Mutations in a nanobody modelled against an SCP2 domain

The target is an SCP2 domain-containing protein from Actinomycetota.

Target sequence: MIEDILKQFKSNLTDKNIDLSSIYFEITDIDKTFNLDSCVQINSSIEDGKFLKFKISTENLLLIVKGKKHPEDLLFNEKVKISGDISILAP

Starting nanobody, numbered sequentially rather than by an antibody scheme: QVQLVESGGGSVQPGESLRLSCQASGRISSPLIMAWYRQAPGKQRELVARIYSDGSTEYGDSAWGRFTISRDNTRNTVYLQMTSLNVEDTAVYYCNGLFFSSVPGLLLSEYWGRGTQVTVSS

Modelled complex:
Amino acid sequence: MIEDILKQFKSNLTDKNIDLSSIYFEITDIDKTFNLDSCVQINSSIEDGKFLKFKISTENLLLIVKGKKHPEDLLFNEKVKISGDISILAP
Amino acid sequence: QVQLVESGGGSVQPGESLRLSCQASGRISSPLIMAWYRQAPGKQRELVARIYSDGSTEYGDSAWGRFTISRDNTRNTVYLQMTSLNVEDTAVYYCNGLFFSSVPGLLLSEYWGRGTQVTVSS
């Protein structure tokens, strides 16, 4: 399930300065969007305000979680797309 | 790993212009955020300008109206065009970059350049 993959991704993170509640994952092969902090699917469009969304397939997300691919590699190969407010990542 | 190298610093007189460059080398990925910071003697490091991967920009108070950040994606280079320089702009200017990490468990990796000196004096 995507929720379980996201829970593992979240548990593997060591970046403590990022507001995860503003980050979303759009899973392209199932056309569903999840909040990273809750790991739960949202039923509507992302609400107003600052958000950052990563568009990625289930397969590629799993490869990150397994340590087979790194986020940098997937961005370089255009397997992850980013939209929204990148300033959420700023220190 | 990524290495950030600044250039273009030097000594100038008040009212003159300088263009700083920061080139990212090493592993080839596009930065999410590139920024210029500066630190004058006895002061805290402060943000001068940021440029985001979508092209949007953000400026610190010190840059107001005089400095412009820009980038050349084909060369992985970020510029800071500084005009109307004054003595208060004397500082070491640091390039800073935020990238997707190549380390498991980290979403992001942050890199700093060694800095380039800008001196404004008559």

Nothing here is measured experimentally; structures and binding effects alike are computational predictions.

The first candidate puts lysine in place of Phe100, a CDR3 residue whose ring lies against the target's Phe54, Pro71, Glu72, Leu75 and Ile82. Predicted affinity is lower, and the starting nanobody remains the parent sequence. No reliable bound arrangement emerges, probably because this largely hydrophobic patch offers too little compensation for burying a charge.

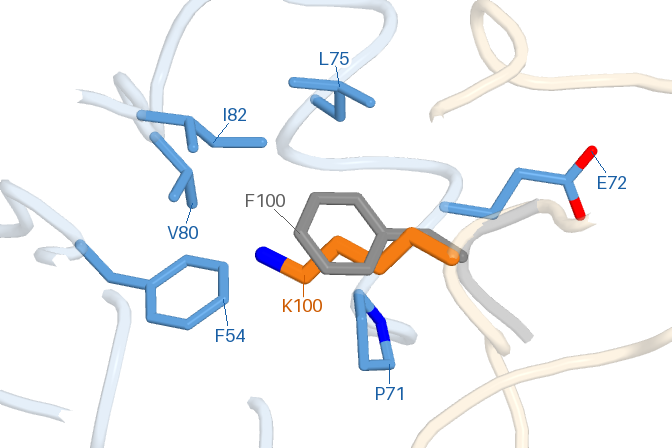
Lysine (orange) in place of Phe100 (gray), overlaid on the parent's pose, with target residues including Phe54, Leu75 and Ile82 in blue. Only one of the repeated predictions is pictured each time, with dashes for its possible hydrogen bonds; only those that persist from model to model count as bonds in the text.

Next come three CDR3 mutations together: tryptophan in place of Phe99, proline in place of Leu106 and methionine in place of Leu108. Phe99 has no consistent partner, Leu106 touches target Thr14, and Leu108 meets target Ile18 and Leu89 and makes a backbone hydrogen bond to Asp15. The modelled interface improves greatly, and all three enter the parent sequence.

Their own contacts are modest: Trp99 grazes target Glu72, Pro106 brushes Thr14 and Asp15, and Met108 keeps only Leu89. Contacts shift elsewhere in the loop, with Phe100 reaching target Leu89 and Val103 reaching target Ile64. The benefit may lie in how CDR3 sits as a whole, and no single mutation can take the credit.

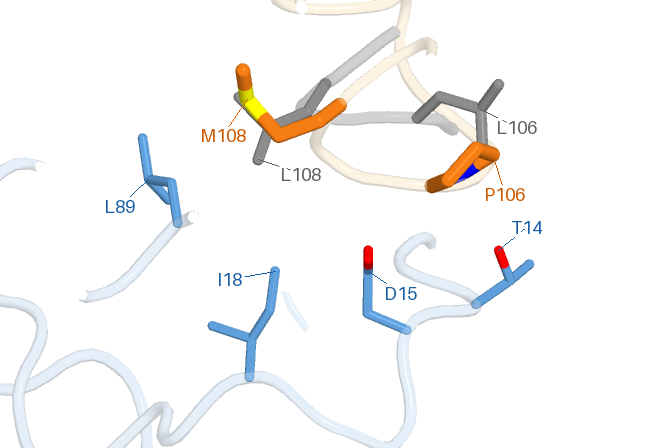
Methionine in place of Leu108 and proline in place of Leu106, beside target Thr14, Asp15, Ile18 and Leu89.

Arginine then goes in place of Pro106, which only skims target Thr14 and Asp15. This candidate is far inferior by the score. It cannot be placed on the target with confidence, and since proline touches so little, its value may lie in restricting the loop's backbone.

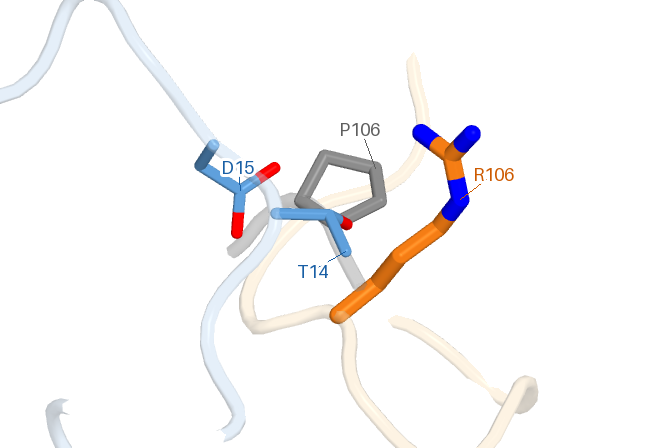
Arginine in place of Pro106, near target Thr14 and Asp15.

Glutamine in place of Met108 changes a side chain that rests on target Leu89. The modelled interface deteriorates. Glutamine hydrogen-bonds to the backbone of Leu89 and makes a backbone hydrogen bond to target Asp15, but neither it nor the nanobody's Ile33 now packs against Leu89. The polar bonds apparently do not repay the lost hydrophobic contact.

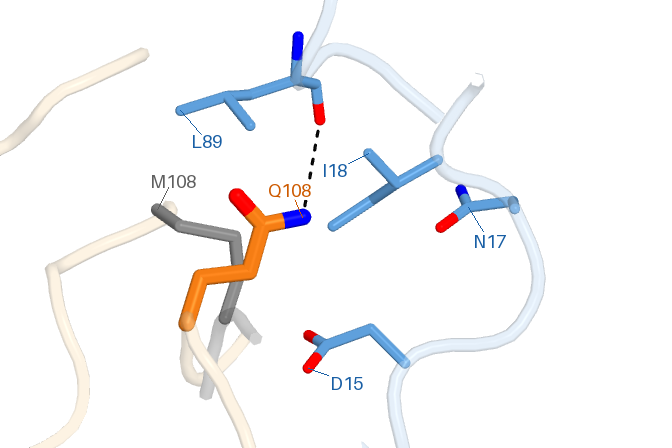
Glutamine in place of Met108, with target Asp15, Asn17, Ile18 and Leu89.

In CDR2, the next candidate has asparagine in place of Tyr52, whose ring spreads over target Ile86, Ser87 and Ala90. Predicted affinity is lower. Asparagine reaches only Ile86, which suggests that it is too small to cover this stretch of surface.

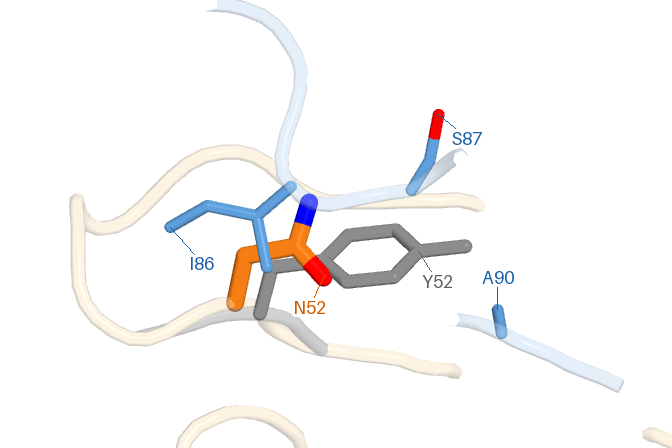
Asparagine in place of Tyr52, facing target Ile86, Ser87 and Ala90.

Back in CDR3, leucine goes in place of Phe100, which in this parent contacts target Phe54, Leu75, Ile82 and Leu89. The candidate is superior by the score and becomes the parent sequence. Leucine sits against target Phe54, Pro71 and Leu75, while Leu32 of CDR1 takes up the contact with Ile82. A smaller side chain that is still hydrophobic may let the two loops share the patch more comfortably.

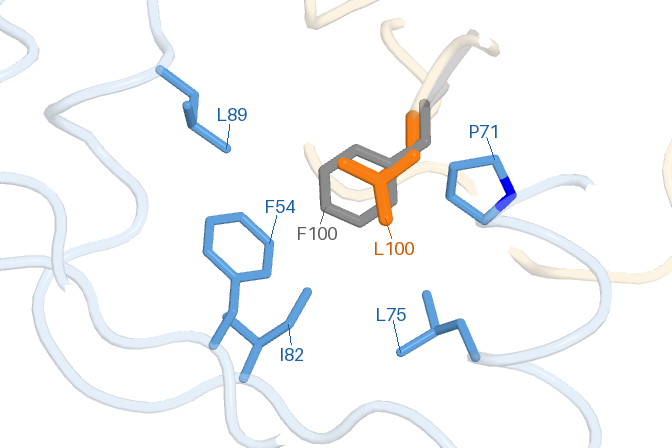
Leucine in place of Phe100, among target Phe54, Pro71, Leu75, Ile82 and Leu89.

Tryptophan in place of Tyr52 enlarges the ring lying across target Ile86, Ser87 and Ala90. Predicted affinity is much lower. There is no dependable pose to inspect, but aromatic character is evidently not enough, and the fused rings may be too wide for the space.

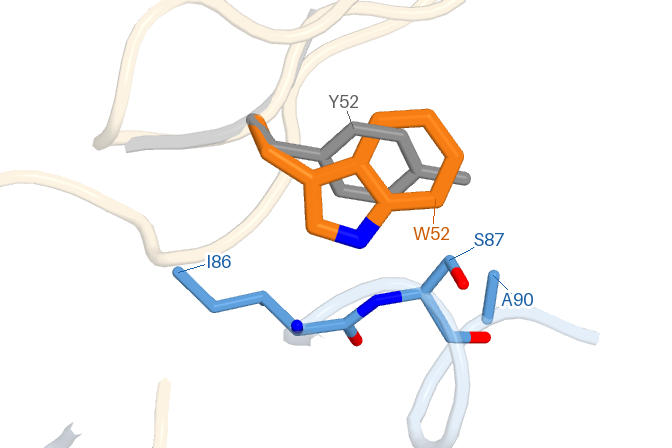
Tryptophan in place of Tyr52, overlaid on the parent's pose beside target Ile86, Ser87 and Ala90.

Another candidate changes every CDR, with threonine in place of Leu32, phenylalanine in place of Tyr52 and proline in place of Ser101. On the target, the leucine touches Ile82, the tyrosine covers Ile86, Ser87 and Ala90, and the serine just reaches His70 and Pro71. The combination is far inferior by the score and gives no trustworthy complex. The shorter, more polar threonine, the missing tyrosine hydroxyl or the constrained backbone could each be responsible; their effects cannot be separated.

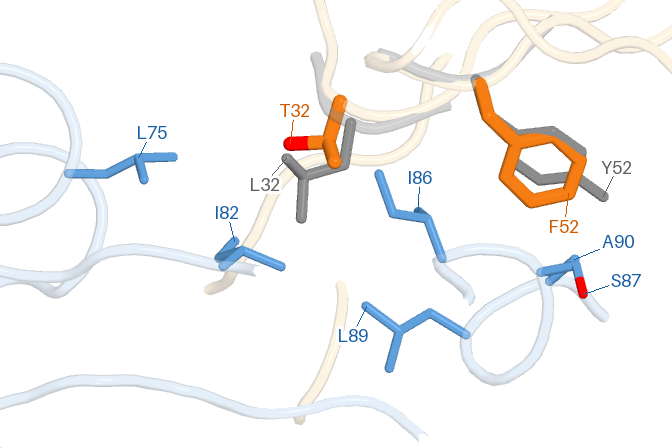
Threonine in place of Leu32 and phenylalanine in place of Tyr52, overlaid on the parent's pose near target Ile82, Ile86, Ser87 and Ala90.

With glutamine in place of Tyr52, a flexible amide replaces the ring on target Ile86, Ser87 and Ala90. The modelled interface deteriorates sharply. Glutamine hydrogen-bonds to the backbone of Ile86 and Ser87 and still leans on Ile86, but it misses Ala90, and the nanobody's Asp54 loses Ile86. Again, hydrogen bonds seem a poor exchange for broad packing.

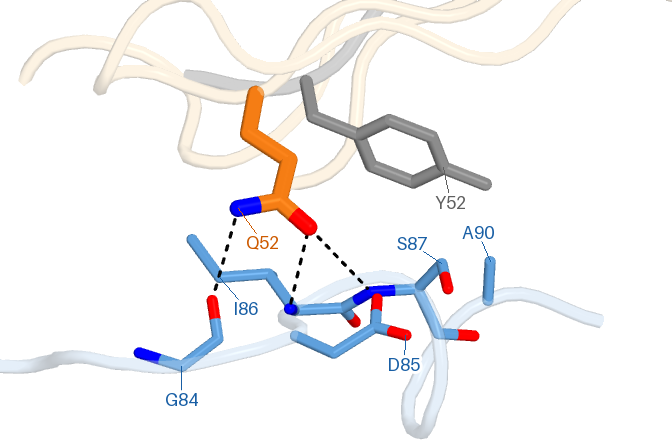
Glutamine in place of Tyr52, with target Gly84, Asp85, Ile86, Ser87 and Ala90.

Leucine in place of Pro106 restores the starting residue where proline lightly touches target Thr14 and Asp15. Predicted affinity is much lower. Leucine does settle against Thr14, but the nanobody's Val103 comes away from target Phe9 and Ile64. This reversion isolates one of the three earlier CDR3 mutations and shows that proline matters in this parent, plausibly by holding Val103 against those hydrophobic residues.

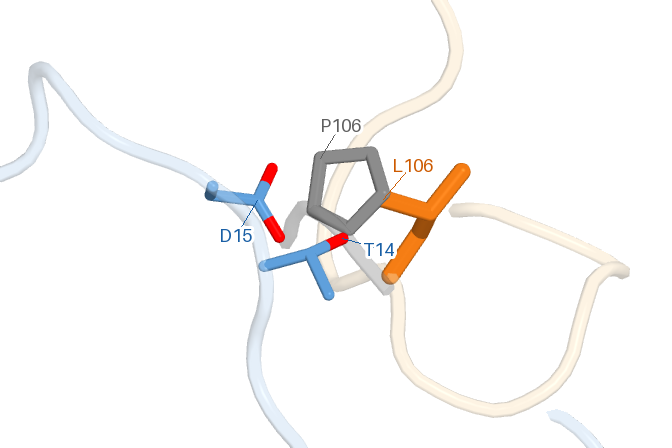
Leucine in place of Pro106, next to target Thr14 and Asp15.

Arginine in place of Pro106, at the edge of target Thr14 and Asp15, now recurs in the parent that carries Leu100. It is inferior by the score. This time there is a pose to examine: arginine grazes target Leu13, Thr14, Asp15 and Pro71, and the nanobody's Val103 again loses Phe9 and Ile64. That fits a role for proline in shaping the loop.

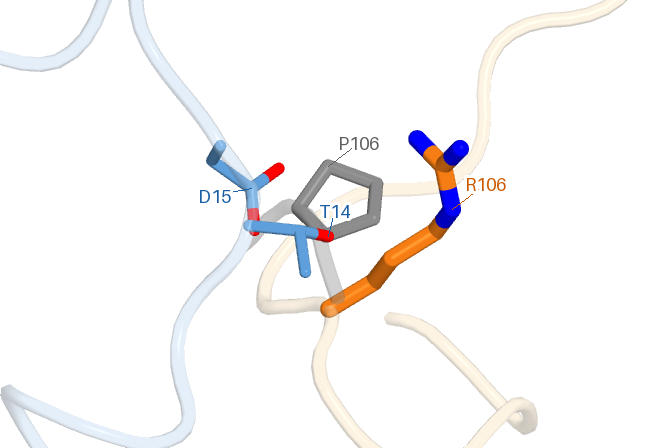
Arginine in place of Pro106 in the Leu100 parent, near target Thr14 and Asp15.

Valine in place of Pro106 offers a side chain of similar size for the same glancing contact with target Thr14 and Asp15. The modelled interface deteriorates greatly. Valine brushes both residues as proline does, yet the nanobody's Val103 once more leaves target Phe9 and Ile64. Three different replacements share this loss, pointing to proline's backbone constraint more than its size.

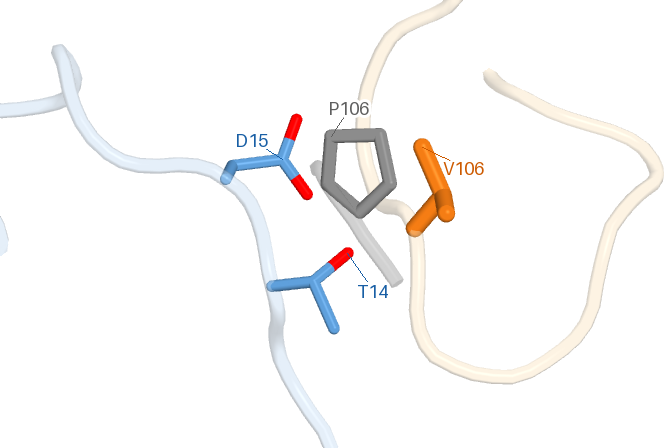
Valine in place of Pro106, alongside target Thr14 and Asp15.

The next mutation is arginine in place of Leu100, which nestles among target Phe54, Pro71 and Leu75. Predicted affinity is far lower, and no convincing binding mode is found. As with lysine, the likely cost is stripping water from a charged group in a nonpolar site.

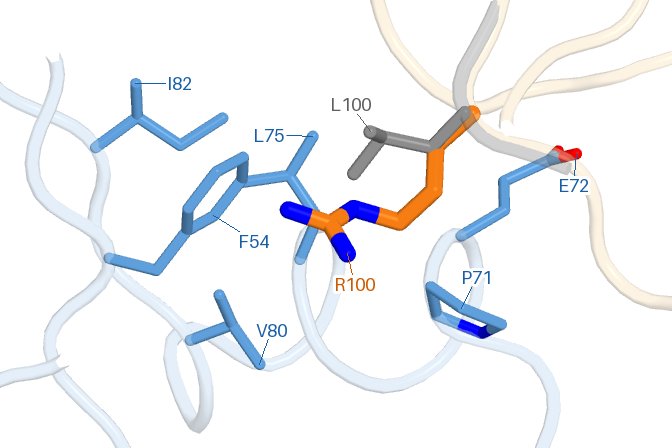
Arginine in place of Leu100, overlaid on the parent's pose among target Phe54, Pro71, Glu72 and Leu75.

Proline in place of Val103 alters the CDR3 residue that meets target Phe9, Asn12 and Ile64. The modelled interface improves, and the mutation is carried forward. Proline keeps all three partners, while the nanobody's Ser102 gains target Pro71 and its Leu107 gains Phe9. The ring probably supplies similar compact, nonpolar bulk while stiffening the loop in a suitable shape.

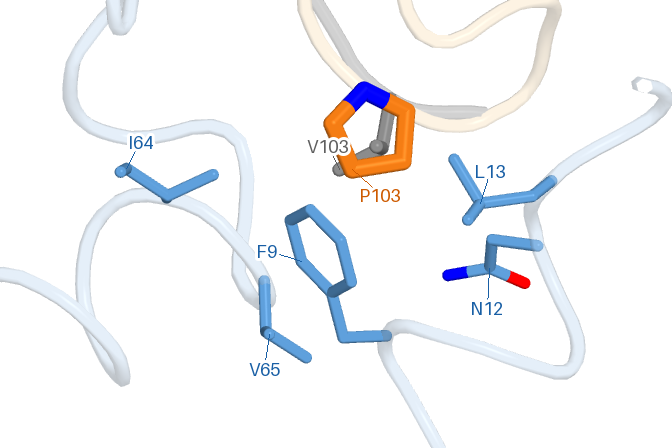
Proline in place of Val103, with target Phe9, Asn12, Leu13, Ile64 and Val65.

In CDR1, tyrosine goes in place of Leu32, the neighbour of target Ile82. By the score, this candidate is far inferior. Its placement is too uncertain to read contacts from, though a long, rigid ring with a polar tip may not fit where leucine does.

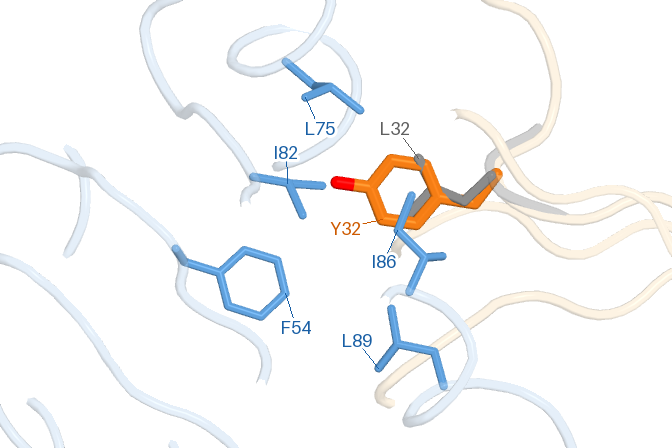
Tyrosine in place of Leu32, overlaid on the parent's pose near target Phe54, Leu75 and Ile82.

Also in CDR1, proline in place of Ile28 changes a residue lying against target Asp73 and Phe76. Predicted affinity is higher, and this becomes the parent sequence. Proline retains only Phe76, but other nanobody residues adjust: Arg27 trades its salt bridge with target Glu72 for a hydrogen bond to His70, Leu32 reaches target Leu75, and Trp99 settles against Glu72. CDR3 also gives up some contacts, so the cause is not obvious, although a better-seated CDR1 is plausible.

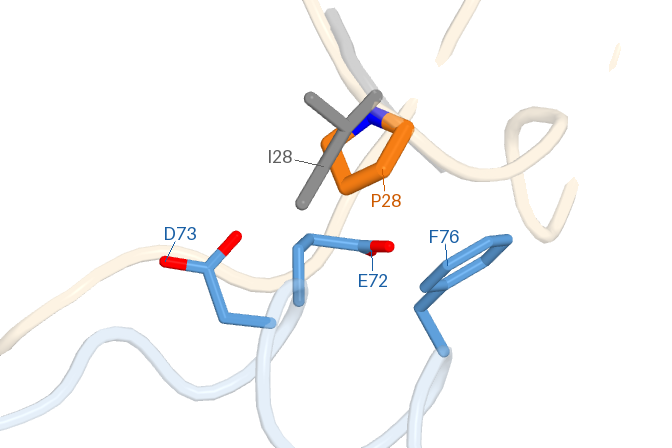
Proline in place of Ile28, beside target Glu72, Asp73 and Phe76.

Arginine in place of Tyr52 brings a long, charged side chain to the position covering target Ile86, Ser87 and Ala90. The modelled interface deteriorates markedly. Arginine keeps Ile86 and hydrogen-bonds to the backbone of target Gly84, but leaves Ser87 and Ala90, and the nanobody's Pro28 and Ile33 lose target Phe76 and Leu89, respectively. Tyrosine's particular shape seems to suit this surface better than any replacement tried.

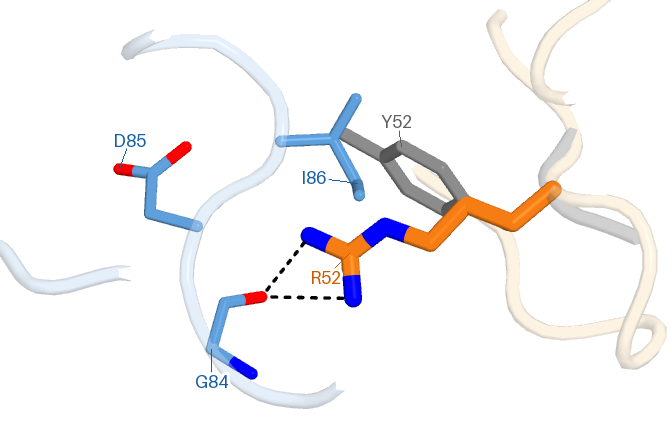
Arginine in place of Tyr52, with the parent overlaid on the new pose, near target Gly84, Asp85 and Ile86.

Tyrosine in place of Pro103 puts an aromatic ring where proline contacts target Phe9 and Ile64. Predicted affinity is much lower. Tyrosine nevertheless touches target Phe9, Asn12, Leu13, Ile64, Val65 and Pro71, and hydrogen-bonds to Asn12 and the backbone of Gln8 and Phe9. These contacts do not explain the result. The added bulk or freer backbone may displace the loop, since the nanobody's Trp99 loses its packing against target Glu72 and Leu100 its backbone hydrogen bond to the same residue.

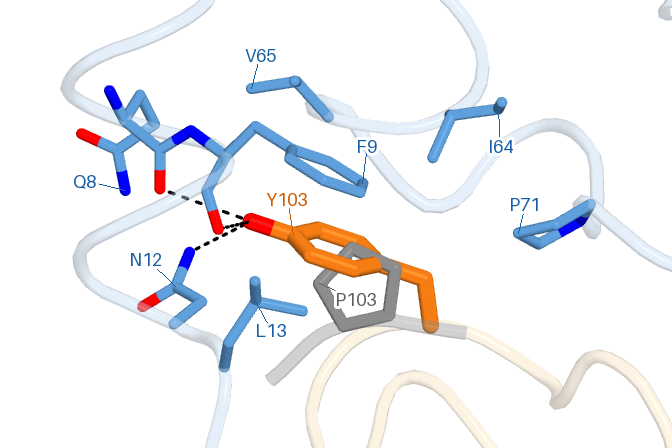
Tyrosine in place of Pro103, among target Gln8, Phe9, Asn12, Leu13, Ile64, Val65 and Pro71.

The best design overall carries Pro28, Trp99, Leu100, Pro103, Pro106 and Met108. It is far superior to the start by the score, and its interface is predicted with confidence.

Final sequence: QVQLVESGGGSVQPGESLRLSCQASGRPSSPLIMAWYRQAPGKQRELVARIYSDGSTEYGDSAWGRFTISRDNTRNTVYLQMTSLNVEDTAVYYCNGLWLSSPPGPLMSEYWGRGTQVTVSS

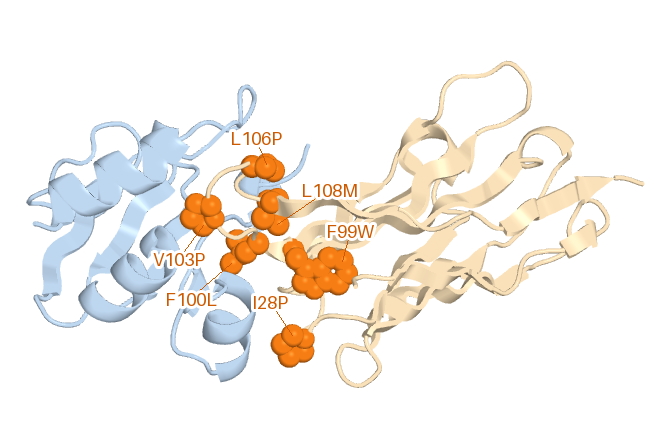
The whole final complex, with the target pale blue, the nanobody pale orange and the side chains that differ from the start as orange spheres.

Against this target, the predictions favor moderately sized hydrophobic side chains presented on constrained loops. In CDR3, that means leucine at 100 against target Phe54 and Pro71, proline at 103 against Phe9 and Ile64, and proline at 106, which touches little but appears to position the loop. The nanobody's Leu107 and Met108 extend the nonpolar contact to target Leu89, although the gains from introducing Met108 and Trp99 are never isolated. In CDR1, the predictions favor proline at 28 beside target Phe76 and leucine at 32 against Leu75 and Ile82. In CDR2, they favor keeping tyrosine at 52 across target Ile86, Ser87 and Ala90.

They disfavor positive charge at binder position 100, tyrosine at 32 or 103, glutamine at 108, and every tested replacement of Tyr52 or Pro106. Extra hydrogen bonds or contacts at one residue tend not to raise predicted affinity here when they come at the expense of the surrounding packing.